User: The target is a peptidase with this sequence: MNTEHKYFTLEELTKSETALSYSIDNTPPERFVPNLHRLMDYLDLIREAYGKPIRVSSGYRCPHLNALVGGSSSSQHKQGLAADLIVPDMELLMAVIRKLGGFDQLIDERPKGRGRWVHVSIAPEGGKPRGKVMRYDGRHYVIIG

The starting minibinder is: QNEVLTPREADAQGIDISGFAVNLLELYRQVESGELSEDVLEYIEENQEAFDEARADGATNDEVIEMAKRRMQ

In silico complex, binder last:
């Protein structure tokens, strides 16, 4: 298991000022730490291809935090397999990740008046990436690839 | 790209979705900023199951807020 990453850290993928504000312990269970290291390896590839800093707005979410934000009970964030990314050029980020491939799900999240981010996930170890590309408009998901 | 899914339909297909249920954290932030009254937040929390269902069927967070305000009258 690679534990050294060029651009991302475990702290960055698990730290949540909001979880702290509401006394929610967002420490990943030991069993998911390998997933987070695999995720960071993939995020390094994205960062190299994008060529500029990428902000991780959400990485690992414990069950309580995931429920609080209205996520699905099966969210890949709960397993350390997903990250939400924010950059100035979201269209470029989407294009870079699509060209790189190897992701499980890639979602262009566009809730009007609620910000915008890119959700990217990897398959569980030993699993086959699905390569699904979608857009969310705050109401519906549209499959785009 | 022709397929359009509600959050409920997307979840059923194994899509990892952010809009499945009420985002209480966003509502807490709106109360802290003064954009949302505490009474409306309280009503949503007390009736959360119904509002979660609305979200899963495609209602936005803003629509949930408006639904709550209407039902409180």
């Amino acid at each position: 298991m690679n534990t050294e990453h060029k651009y991302f850290t475990l702290e960055e993928l698990t730290k949540s000022e909001t979880a702290l504000s509401y006394s929610i312990d967002n420490t990943p269970p030991e069993r998911f730490v390998p997933n987070l290291h695999r995720l960071m390896d993939y995020l390094d590839l994205i960062r190299e291809a994008y060529g500029k800093p990428i902000r991780v707005s959400s990485g690992y979410r414990c069950p309580h935090l995931n429920a609080l934000v209205g996520g699905s009970s099966s969210s890949q964030h709960k397993q350390g397999l997903a990250a939400d990314l924010i950059v100035p050029d979201m269209e470029l980020l989407m294009a870079v990740i699509r060209k790189l491939g190897g992701f499980d799900q890639l979602i262009d999240e566009r809730p009007k008046g609620r910000g915008r981010w890119v959700h990217v996930s990897i398959a569980p170890e030993g699993g086959k990436p699905r390569g699904k590309v979608m857009r969310y408009d705050g109401r519906h998901y549209v499959i785009i690839g | 790209q022709n397929e359009v899914l509600t959050p409920r339909e997307a979840d059923a297909q194994g899509i990892d979705i952010s809009g499945f249920a009420v985002n209480l954290l966003e509502l807490y932030r709106q109360v802290e900023s003064g954009e949302l009254s505490e009474d409306v937040l309280e009503y949503i929390e007390e009736n959360q199951e119904a509002f979660d269902e609305a979200r899963a069927d495609g209602a936005t967070n803003d629509e949930v807020i408006e639904m709550a305000k209407r039902r409180m009258q």

All structures and binding effects discussed here are computed predictions, not experimental measurements.

What does F20Y do?

Model: Binder F20 lies in a loop, resting against target S72 and sharing a backbone hydrogen bond with G70. The mutation is computed to be unfavorable. The binder shifts, Y20 settles against target P111 and W117, and binder I17 loses its backbone bond to target S72. The new packing probably fails to repay the disturbance to the loop.

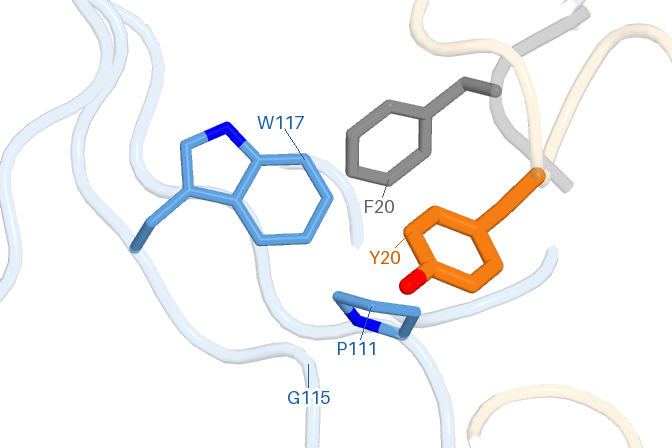
F20Y near target P111 and W117, with the old binder laid onto the new pose, the old side chain gray, the new one orange and target residues blue. Each close-up shows one of several predicted models, with close polar atoms joined by dashes; the description keeps to bonds found in a majority of the models.

User: What about L5M with I17Y?

Model: Binder L5 touches target I143 and pairs with the backbone of Y141, while binder I17 touches Y141 and pairs with the backbone of target S72. Predicted affinity falls sharply. M5 keeps leucine's contacts, but Y17 lies against S72 and Y141 without the backbone bond. The ring may be too bulky here, although the mutations are not tested separately.

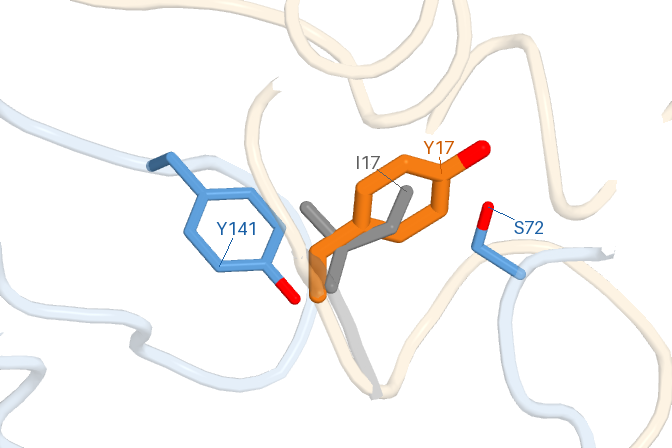
I17Y beside target S72 and Y141.

User: And if I17Y comes with L25V?

Model: I17 starts as before, and L25, in the binder's second helix, nestles among target T18, Y22, L68 and V69. This candidate is a poorer predicted binder. Y17 again loses the S72 bond, while V25 gives up V69 and a backbone bond to L68. Valine may be too short for this largely hydrophobic patch, but either mutation could be responsible.

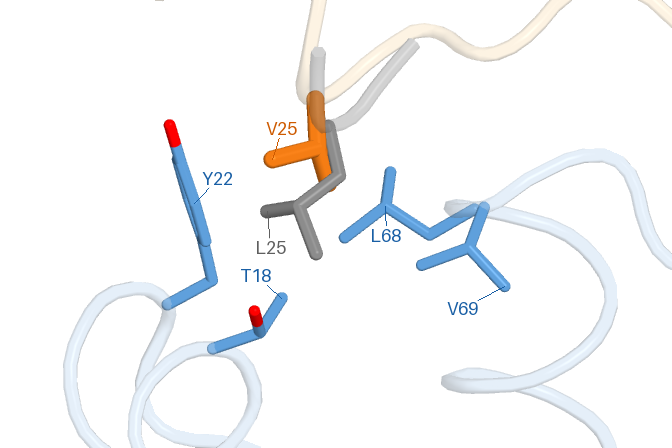
L25V among target T18, Y22, L68 and V69.

User: How does D62E fare?

Model: D62, in the binder's fourth helix, forms a salt bridge with target R114. Predicted affinity rises, and D62E enters the parent sequence. Glutamate carries the same charge on a longer side chain, yet E62 has no persistent partner on the target, so the contacts do not explain the gain.

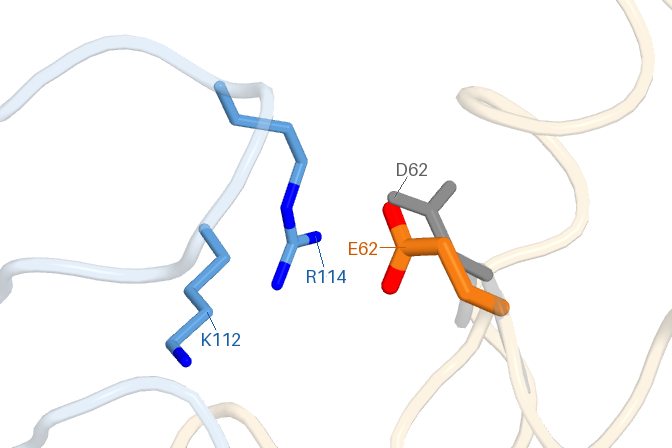
D62E near target K112 and R114.

User: What happens next door with E63P?

Model: Binder E63 makes a salt bridge to target R139. The modelled interaction gets much weaker. P63 finds no lasting contact, the binder shifts, and distant hydrogen bonds to target S72 and R130 disappear. Proline removes the charge and lacks the amide hydrogen used in helical bonding, and either could contribute.

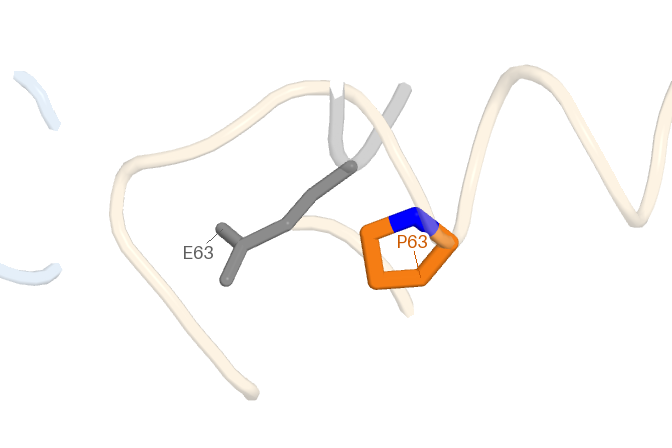
E63P, with the old binder superimposed on the new pose.

User: What does L25E change?

Model: In the current parent sequence, binder L25 touches target T18 and V69 and bonds to the backbone of L68. Predicted affinity falls. E25 keeps that bond and touches T18 and L68, but loses V69, while binder L24 stops packing against L68. A carboxylate is probably costly to shield from water in this greasy patch.

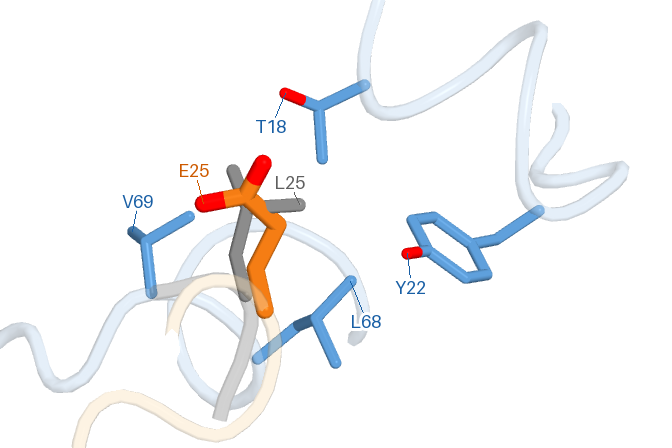
L25E with target T18, Y22, L68 and V69.

User: And N23E?

Model: N23, just before the binder's second helix, rests on target V69 and hydrogen bonds to its backbone. The mutation is computed to be strongly unfavorable. No reliable bound arrangement emerges, so new contacts cannot be assigned. One possible cause is that asparagine's side chain can donate a hydrogen bond, whereas glutamate's normally cannot.

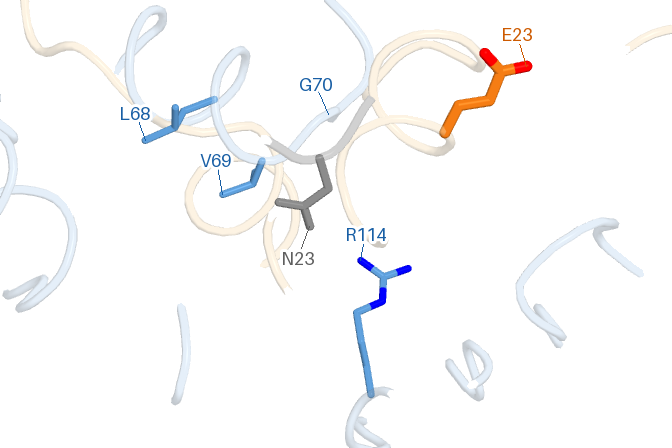
N23E laid onto the earlier design's pose, near target L68, V69, G70 and R114.

User: How do F20I and Y28F do together?

Model: Binder F20 contacts target G70 and S72, and binder Y28 leans on target Y22 and L68. The modelled interaction weakens. In a shifted pose, I20 meets target P111, R114 and W117, and F28 meets R139. As with F20Y, hydrogen bonds to target S72 and E109 vanish, which suggests, without isolating it, that position 20 drives the rearrangement.

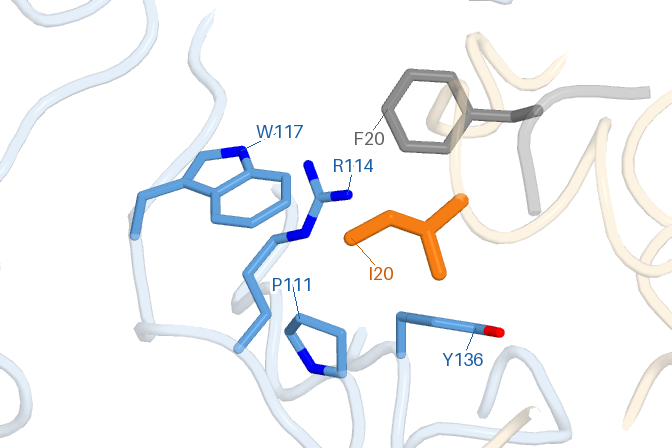
F20I near target P111, R114, W117 and Y136, with the old binder laid onto the new pose.

User: What about G19H with E32R?

Model: Binder G19 offers only a backbone hydrogen bond to target Y141, and binder E32 just grazes target Y22. The candidate is a better predicted binder and becomes the parent sequence. H19 hydrogen bonds to target E109, which binder S18 releases, and fits against target P111, W117, Y136 and Y141. R32 holds no stable contact here. Histidine's polar ring plausibly suits an aromatic pocket containing an acid, though the gain belongs to the pair.

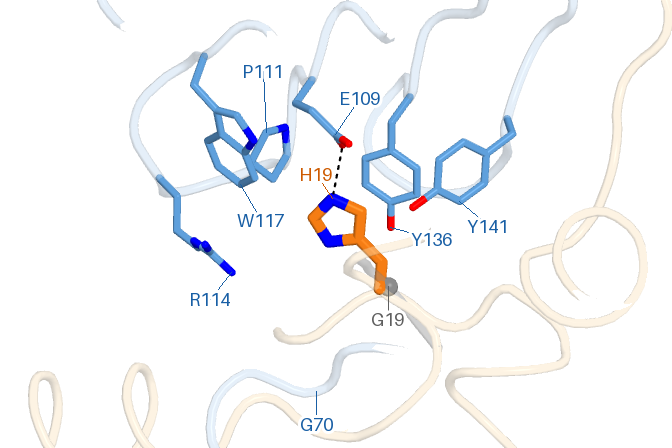
G19H among target E109, P111, W117, Y136 and Y141.

User: What comes of L5K plus I17L?

Model: Binder L5 still contacts target Y141 and I143, and binder I17 lies against target S72 and Y141. Predicted affinity drops steeply. Both new residues preserve the backbone pairing, but binder D11 and D16 lose hydrogen bonds to target S72, S74 and S75. Leucine's different branching might disturb this polar network, though the added lysine could also matter.

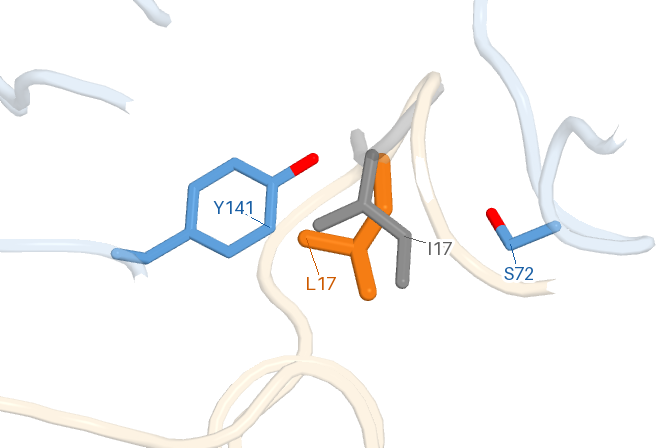
I17L beside target S72 and Y141.

User: And E3Y plus I17T?

Model: Binder E3 touches target I143 and pairs with its backbone, while I17 starts as just described. The pair is computed to be favorable, and both mutations join the parent sequence. Y3 retains only the backbone bond. T17 keeps its backbone bond to target S72 and its packing on Y141, and adds a hydrogen bond to that tyrosine. A compact, branched residue may fit well here, but its share of the gain is unknown.

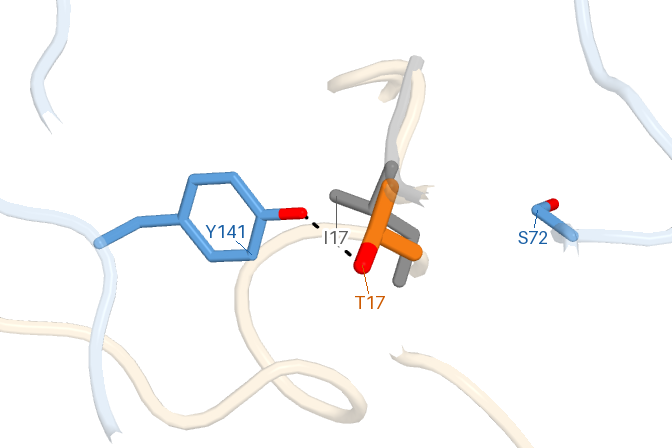
I17T with target S72 and Y141.

User: What if Y28F is paired with F20A?

Model: Binder F20 contacts target G70 and S72, and binder Y28 now touches only target Y22. Predicted affinity is essentially unchanged, so the parent sequence stays. F28 keeps Y22, while A20 makes no consistent contact and binder A21 loses its bond to G70. Neither the ring at 20 nor the hydroxyl at 28 seems essential. Unlike tyrosine or isoleucine, alanine may be too small to draw the loop toward target W117.

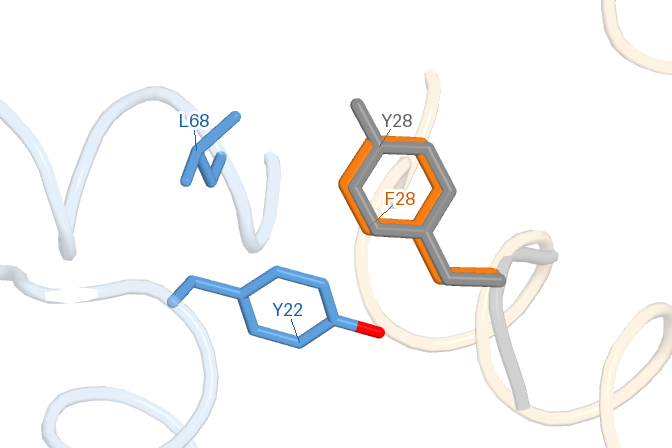
Y28F near target Y22 and L68.

User: How about L5I with T17V?

Model: Binder L5 pairs with the backbone of target Y141, and binder T17 hydrogen bonds to target S72 and Y141. The modelled interaction is about as strong as before, and neither mutation is kept. Both new residues pack against Y141 and retain their backbone bonds. Valine resembles threonine without the hydroxyl, so shape may matter more than the extra hydrogen bond, unless I5 compensates.

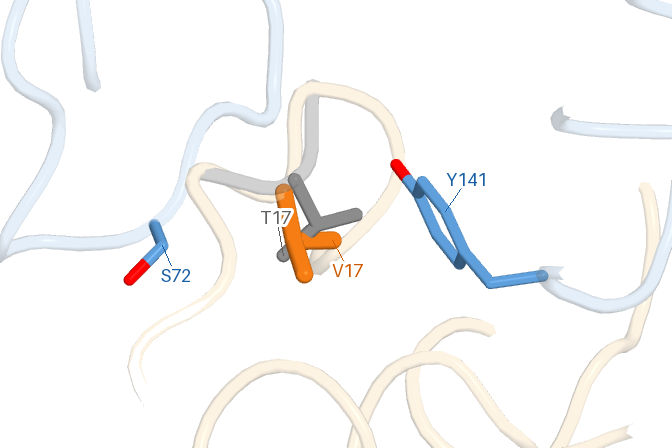
T17V next to target S72 and Y141.

User: What do D16T and L25T do?

Model: Binder D16 hydrogen bonds with target S75, Q76 and Q105 and touches H119, while binder L25 covers the patch around target L68. The result is a poorer predicted binder. T16 bonds to Q105 but no longer to S75 or Q76, and T25 loses target V69 and the backbone bond to L68. Both a polar anchor and a hydrophobic one appear compromised, so the cost cannot be assigned to either.

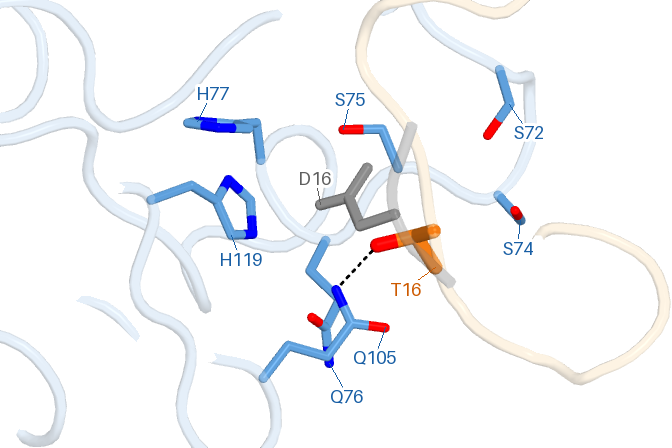
D16T among target S74, S75, Q76, Q105 and H119.

User: What is the effect of A10P?

Model: A10, in the binder's first helix, sits against target Y141. Predicted affinity falls a long way, and the binder cannot be placed with confidence. Proline probably distorts the helix that presents binder P7 and D11 to the target.

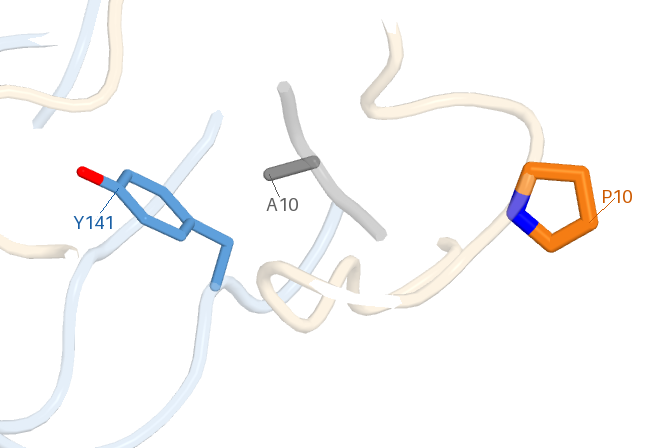
A10P overlaid on the earlier design's pose, beside target Y141.

User: And R29D?

Model: R29, in the binder's second helix, lies against target R114, bringing like charges together. The mutation is computed to be roughly neutral and is not carried forward. D29 only brushes target Y22 and forms no salt bridge with R114. Relief from repulsion may be offset by lost packing, or the position may simply matter little.

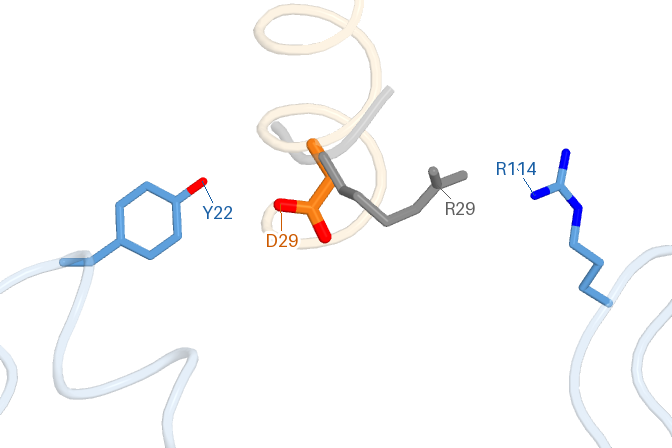
R29D near target Y22 and R114.

User: How does A10F with E62L fare?

Model: Binder A10 touches target Y141, and binder E62 has only glancing contact with target K112. This candidate is a far poorer predicted binder. F10 reaches target I107, M134 and Y141, but binder G14 loses its bond to target Q105, and binder I15 leaves Y141. L62 has no stable partner. The large ring may crowd the adjoining loop, though removing the charge at 62 could also hurt.

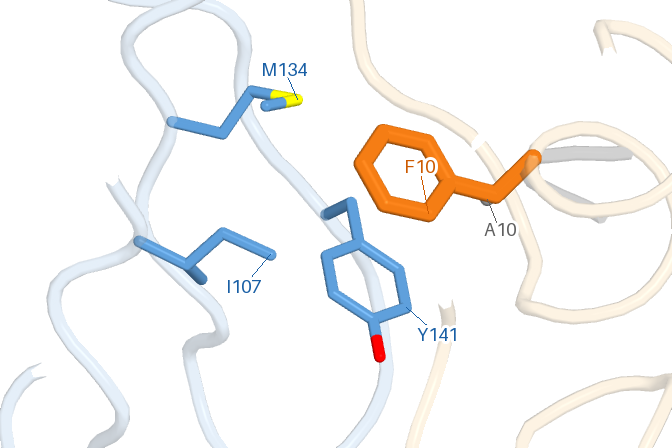
A10F with target I107, M134 and Y141.

User: What about T17S with H19G?

Model: Binder T17 contacts target S72 and Y141, while binder H19 bonds to target E109 and lies against W117 and Y136. The modelled interaction gets weaker. S17 keeps threonine's contacts, but G19 makes only a backbone bond to Y141, leaving E109 to binder S18. Emptying the aromatic pocket is the likelier cause, consistent with the G19H candidate, although serine's missing methyl group may contribute.

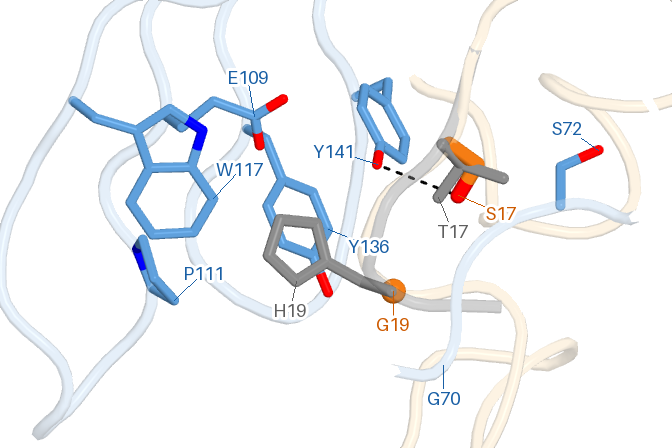
T17S and H19G among target S72, E109, W117, Y136 and Y141.

User: Which design comes out best overall?

Model: The design carrying E3Y, I17T, G19H, E32R and D62E does, and it is a far better predicted binder than the starting one, with a confidently modelled interface.

Its sequence is: QNYVLTPREADAQGIDTSHFAVNLLELYRQVRSGELSEDVLEYIEENQEAFDEARADGATNEEVIEMAKRRMQ

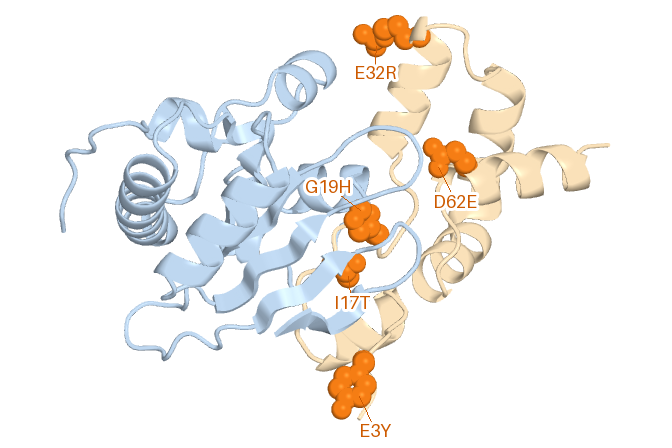
The whole final complex, with the target pale blue, the binder pale orange and side chains that differ from the start as orange spheres.

User: What does this target want from a binder?

Model: The predictions favor an extended binder segment held by backbone hydrogen bonds: positions 3 and 5 pair with target I143 and Y141, position 17 with S72, positions 20 and 21 with G70, and positions 24 and 25 with L68.

Along that segment, they favor a small alanine at 10 against target Y141, aspartate at 16 for the polar site around S75, and compact threonine or valine at 17. Histidine at 19 appears to suit target E109, W117 and Y136, asparagine at 23 the backbone of V69, and leucine at 25 the hydrophobic patch beside it. In the binder's fourth helix, glutamate is preferred at 62, for unclear reasons, and at 63, opposite target R139. Several of these preferences rest on paired mutations and remain tentative.

The predictions disfavor proline at helical positions 10 and 63, glutamate at 23, and shorter or charged residues at 25. Candidates with phenylalanine at 10, tyrosine or leucine at 17, or tyrosine or isoleucine at 20 also lose predicted affinity. Extra packing seems worthwhile only when the loop keeps its place and most of its hydrogen bonds.